Student: Which surface of the target does this binder cover?

Tutor: A mostly helical face of the carrier domain of invA6, an inactive atromentin synthetase from Paxillus involutus. It mixes hydrophobic side chains with polar and charged ones.

Student: Here are the sequences.

Target: APSTETEKTLGRLYAEIFNLRVSDVSASDNFFELGGNSIDVIKLKREAESLFELPEILTVQILKHPVISSLAKYVDSLV

Starting minibinder, 93 residues: NDGEEKKLKKFSRVERLAEKIYKKAGDDEKLKKRIEDVEPLLPEVKGEDFDDEVYKRIFKFLMEEFKFILKALGISEKIVDEFIKKFEELFKQ

In silico complex, binder last:
Amino acid sequence: APSTETEKTLGRLYAEIFNLRVSDVSASDNFFELGGNSIDVIKLKREAESLFELPEILTVQILKHPVISSLAKYVDSLV
Amino acid sequence: NDGEEKKLKKFSRVERLAEKIYKKAGDDEKLKKRIEDVEPLLPEVKGEDFDDEVYKRIFKFLMEEFKFILKALGISEKIVDEFIKKFEELFKQ
Repeated sequence: APSTETEKTLGRLYAEIFNLRVSDVSASDNFFELGGNSIDVIKLKREAESLFELPEILTVQILKHPVISSLAKYVDSLV
Repeated sequence: NDGEEKKLKKFSRVERLAEKIYKKAGDDEKLKKRIEDVEPLLPEVKGEDFDDEVYKRIFKFLMEEFKFILKALGISEKIVDEFIKKFEELFKQ
């Protein structure tokens, strides 16, 4: 399960994107193994930028770090 | 090395295509915004070394987005299909 506030927020985003219950999302879940396509990547980027109040989350970082725990570490480096 | 040079040339070709598509979008603000979400990926990855899985994800992302944009611009299915074939060939080299 997601264990940090950043991981919890990303978990809710993954759940929203893939129409899952939040309780069914693990910090080890991989965006592309859940079926994410390019539209989903853009949605994740935009919504995460808004929720974390960041000017930009790099698209390449989502492609490099599709697992929630790994992506959360990147997001934390931006604050 | 020569593998890195080939990847740089592939990304440069994609950059030129993105520029042409952006100009064709004209005053379509929704389509231009869509292109602006895709376009930053190119400088982000230029000169970077990626494992094969990340490299495939980058090209798959670009292929999906350019296909959508070309169709939204009203470009014929034949030309879009030729673009996709050329893009796939570039990726697999």

How do they fit together?

Tutor: The binder's second and third helices lie across the target, reaching from its S38, I42 and R46 to its stretch from L58 to P66. All structures and binding effects here are computed, and would need experiments to confirm them. Each variant is built on and compared with the reference, the best design so far, and its mutations carry forward only if it improves on that.

Student: What does D37E/F50Y/E65K do to the starting binder?

Tutor: It brings a large predicted loss, with no reliable bound arrangement. In the reference, binder D37 forms a salt bridge with target R46, F50 rests against target V60 and K64, and E65 hydrogen-bonds to target S38. Lengthening the acid, adding a hydroxyl to the ring or reversing a charge could each be responsible.

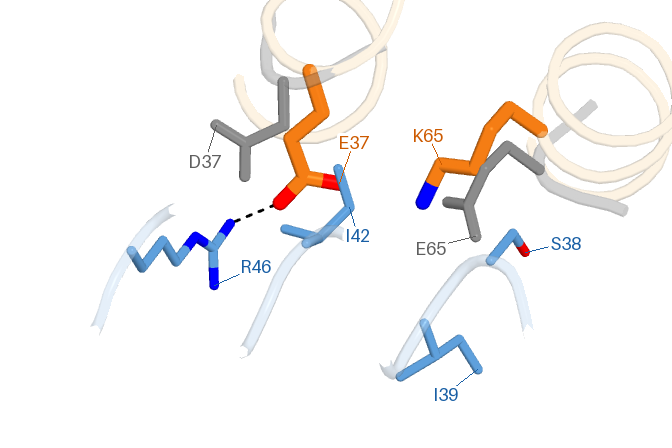
E65K and D37E near target S38, I39, I42 and R46, with old side chains gray, new ones orange and target residues blue. In every panel, a dashed line is a polar contact in that particular model; the text counts only contacts that most of the models share.

Student: And D37N/F50L/E64Q?

Tutor: The modelled interaction gets weaker. Binder N37 still touches target I42 but lacks the charge for the R46 salt bridge, and the smaller L50 loses its hold on target V60 and K64. Binder Q64 preserves the hydrogen bonds to target S38, so the other two mutations are likelier causes. New contacts from binder E48 apparently do not compensate.

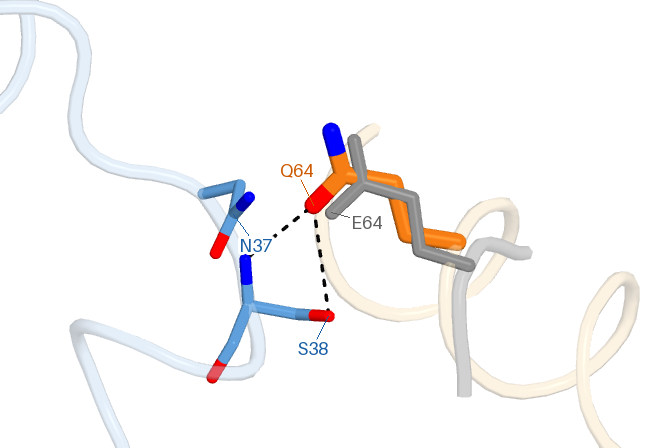
E64Q beside target N37 and S38.

Student: What about F61A alone?

Tutor: It is predicted to diminish binding sharply, leaving no dependable pose. Binder F61, in the third helix, nestles among target S38, V41, I42 and T59. Alanine's methyl group probably leaves most of that space empty.

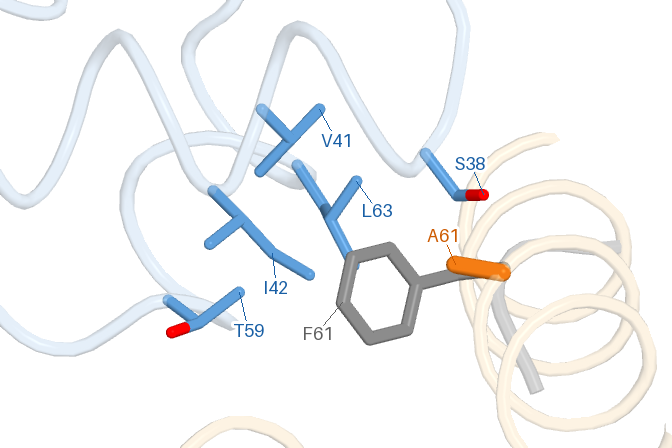
F61A with target S38, V41, I42, T59 and L63.

Student: How does R34I fare, in the second helix?

Tutor: The predicted loss is large. Binder R34 only grazes target I39 and I42, and isoleucine makes no lasting contact. Elsewhere, binder F50 and E65 lose some packing while E48 gains a salt bridge to target K64. These changes do not readily explain so large an effect.

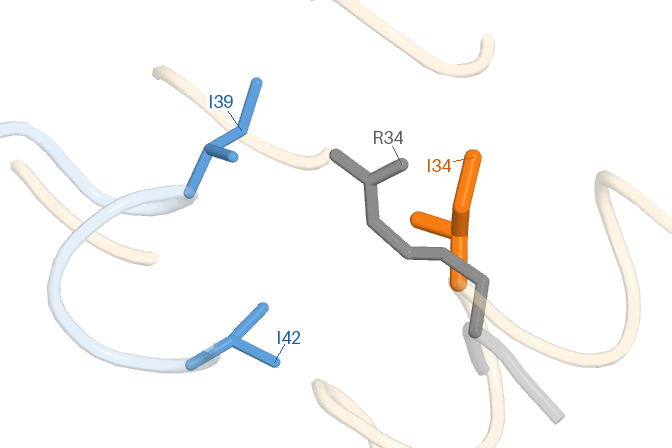
R34I near target I39 and I42.

Student: What happens with E44N?

Tutor: The modelled interaction gets much weaker. Binder E44, also in the second helix, lies against target L58 and V60 and hydrogen-bonds to the backbone of T59 and V60. Asparagine loses those bonds and only brushes the surface, probably because it is one carbon shorter.

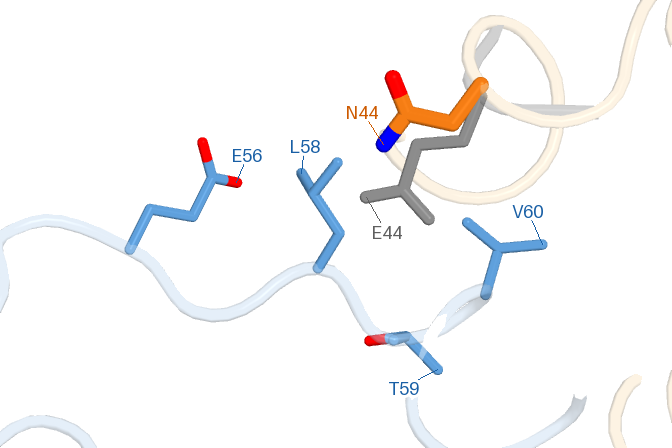
E44N with target E56, L58, T59 and V60.

Student: And E44Q?

Tutor: That gives a predicted gain and becomes the reference. Glutamine keeps glutamate's packing and backbone hydrogen bonds, while removing a negative charge close to target E56. Relief of that repulsion is the likely benefit, even though binder E65 slips off target I42. Asparagine also removes the charge, so reach seems essential too.

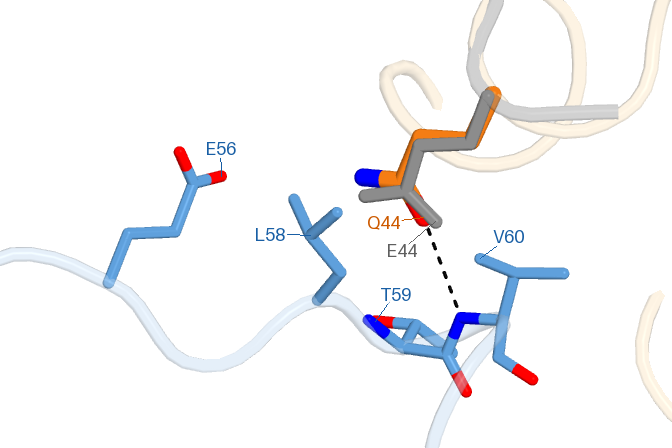
E44Q with target E56, L58, T59 and V60.

Student: From there, what does Q44M do?

Tutor: It is predicted to diminish binding greatly. Methionine is long enough, but lacks the amide that bonds to the target backbone, and it touches only V60. Binder L41 and V45 also lose contact with target T59 and V60, respectively. Length alone appears insufficient here.

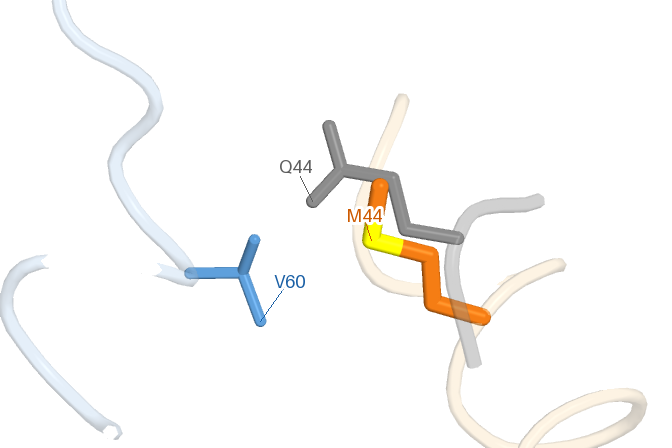
Q44M near target V60, with the old binder laid onto the new pose.

Student: What comes of D37P?

Tutor: A large predicted loss. The salt bridge to target R46 disappears, and binder P37 touches target I42 and K45 and makes a backbone hydrogen bond to T59. Binder Q44 loses its own bond to T59. Proline may distort the second helix and shift the fit, so charge need not be the whole explanation.

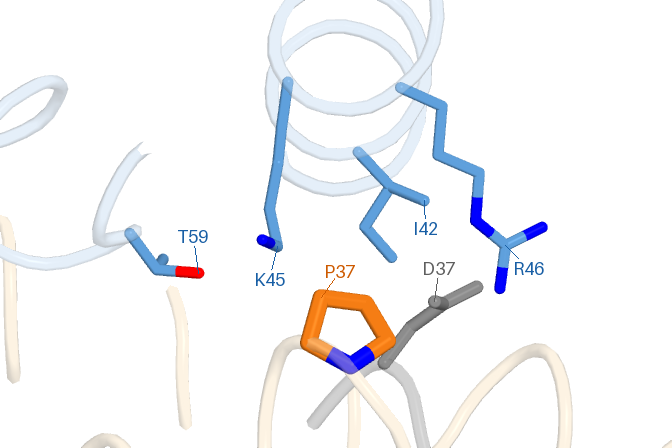
D37P with target I42, K45, R46 and T59.

Student: How about R34H/L41V/F61Q?

Tutor: The modelled interaction gets far weaker, and no convincing pose emerges. Binder L41 normally covers target T59, V60 and L63, and valine has less reach. Glutamine replaces the binder's F61 ring with a polar group in largely hydrophobic surroundings. Either could hurt, as could losing binder R34.

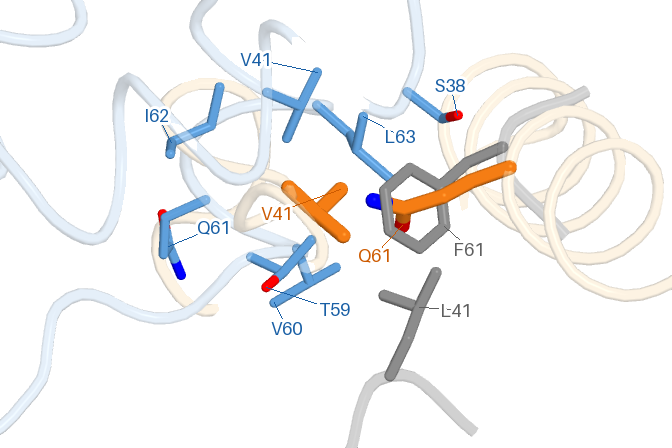
F61Q and L41V near target S38, V41, T59, V60 and L63, with the variant laid onto the earlier design's pose.

Student: What does R57Y change?

Tutor: Predicted binding stays about level, so the reference stands. Tyrosine lies against target F32, L63 and P66 as arginine does, but gives up the hydrogen bond to the L63 backbone. Binder K60 gains one to the backbone of target G36. The preserved packing, perhaps helped by that new bond, seems sufficient.

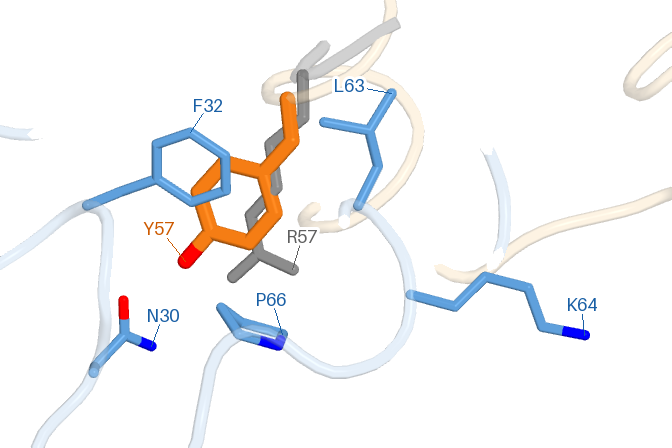
R57Y with target N30, F32, L63, K64 and P66.

Student: And V45A/E65Q/K67V?

Tutor: Together they are predicted to boost binding, and all three join Q44 in the new reference. Binder A45 has less contact with target V60 than valine does, Q65 keeps the hydrogen bond to target S38, and position 67 has no persistent target contact either way. Binder E48, in a loop, gains a salt bridge to target K64. That may help, but it also appears in variants predicted to be weaker, and no single mutation can take the credit.

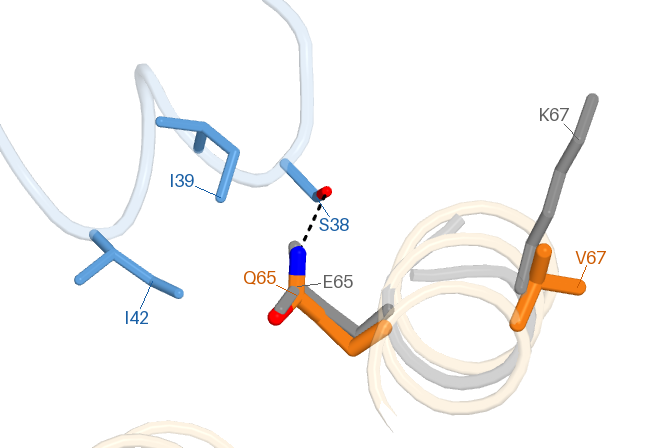
E65Q and K67V, with target S38, I39 and I42.

Student: What is the effect of V54Y?

Tutor: A large predicted loss, without a trustworthy bound pose. Binder V54, in the third helix, sits against target K64. A tyrosine ring may simply be too bulky for that space.

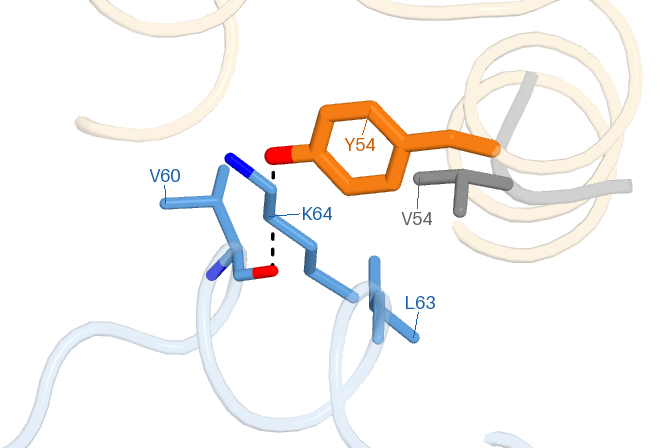
V54Y near target V60, L63 and K64.

Student: And V54T?

Tutor: The modelled interaction is essentially unchanged, so valine stays. Threonine has nearly the same branched shape and still meets target K64. Alongside the tyrosine result, this suggests that size matters more here than strict hydrophobicity.

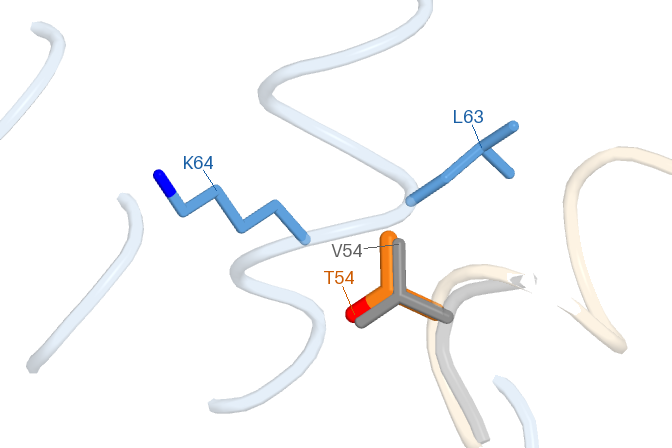
V54T beside target L63 and K64.

Student: What about V54T/R57Y/I75F?

Tutor: That combination is predicted to diminish binding. Binder T54 still touches target K64, but Y57 misses target P66, and F50 loses both V60 and K64, despite added contacts from binder E48 and F61. Binder position 75, in a loop, makes no regular target contact. The first two mutations are each neutral separately, R57Y on an earlier reference, so the cause could be I75F or the combination.

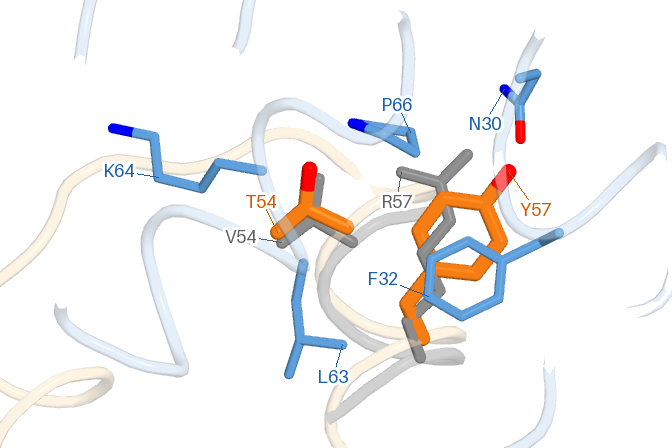
R57Y and V54T with target N30, F32, L63, K64 and P66.

Student: How does S12K/Y22G/I58V turn out?

Tutor: The modelled interaction gets much weaker. Binder V58 still meets target L63, and positions 12 and 22, in the first helix, have no sustained target contact, so the interface offers little explanation. Replacing tyrosine with flexible glycine might destabilize the binder itself.

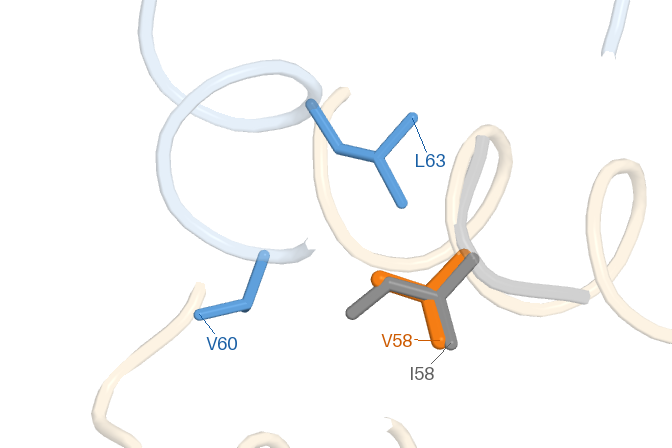
I58V near target V60 and L63.

Student: What happens with E36Q/E48F/F61L?

Tutor: The predicted loss is large. Binder F48 trades the salt bridge to target K64 for contact with L58 and V60. Binder L61 keeps target S38 and V41 and picks up L63, but loses I42 and T59. Binder Q36 drops a faint contact with target R46, and binder L41, R57 and Q65 each lose some packing. The missing ring at 61 and charge at 48 are both plausible causes.

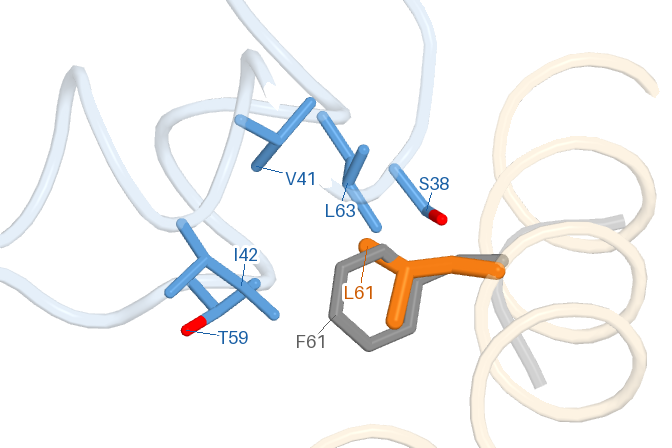
F61L with target S38, V41, I42, T59 and L63.

Student: And K92N?

Tutor: Predicted binding holds steady, and the reference is kept. This position in the binder's fourth helix stays clear of the target with either residue, and both are polar.

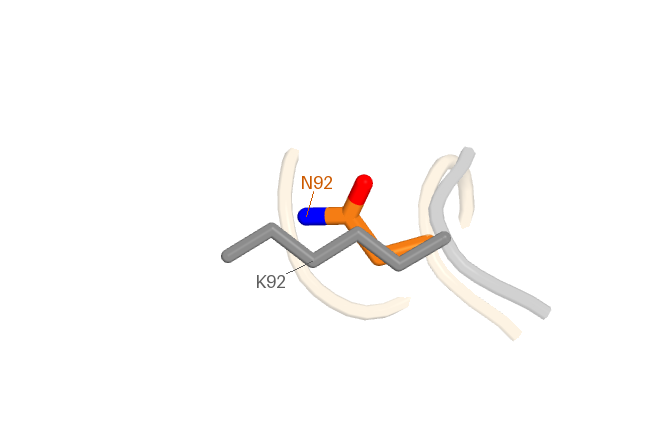
K92N, with no target residue close enough to be drawn.

Student: What does I58V do by itself?

Tutor: It leaves the modelled interaction about the same and is not carried forward. The shorter valine only skims target L63, so full contact from this position seems dispensable. That points to S12K, Y22G or their combination with I58V as the source of the earlier predicted loss.

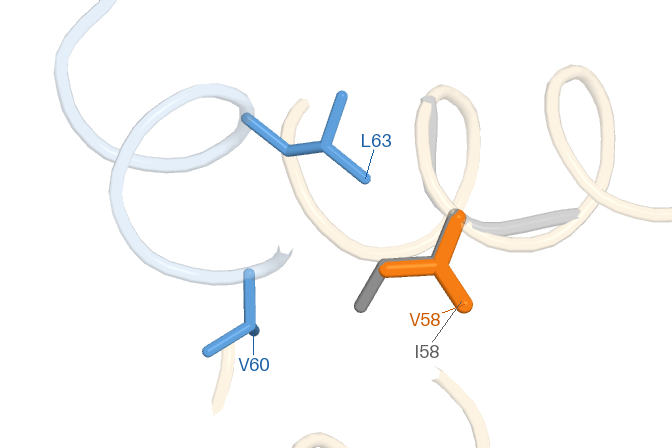
I58V with target V60 and L63.

Student: How about L31A?

Tutor: The modelled interaction gets weaker. Neither residue at this position in the second helix makes a stable target contact, so the interface does not account for it. Leucine may support the binder's own packing.

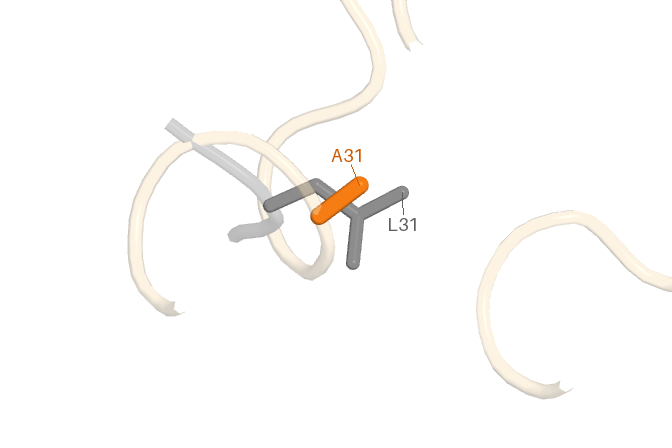
L31A, with no target residue near enough to be drawn.

Student: Which design comes out best overall?

Tutor: The one carrying E44Q/V45A/E65Q/K67V. Its predicted binding is far stronger than the starting design's, and its interface is modelled with confidence.

Final sequence: NDGEEKKLKKFSRVERLAEKIYKKAGDDEKLKKRIEDVEPLLPQAKGEDFDDEVYKRIFKFLMEQFVFILKALGISEKIVDEFIKKFEELFKQ

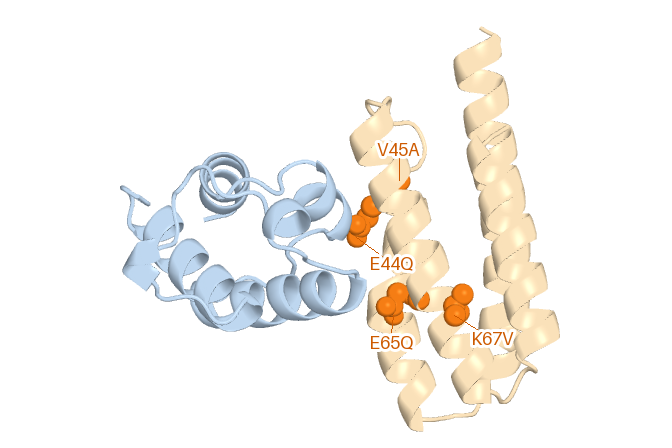
The final complex, with the target pale blue, the binder pale orange and side chains that differ from the start as orange spheres.

Student: So what does this target want from a binder?

Tutor: The predictions most clearly favor phenylalanine at binder 61, among target S38, V41, I42 and T59, and glutamine at 44, which reaches the target's T59 and V60 backbone without bringing a negative charge near E56. Position 54 suits a small branched residue against target K64, and 57 accepts arginine or tyrosine across target F32, L63 and P66.

With less direct evidence, they favor hydrophobic L41 and F50 on the binder around target V60, acids at binder 37 and 48 facing target R46 and K64, and hydrogen-bonding side chains at 64 and 65 for target S38.

They argue against shrinking binder 61, a short or nonpolar residue at 44, a bulky ring at 54 and proline at 37. They also favor keeping binder R34 and L31, even though these have little or no contact with the target.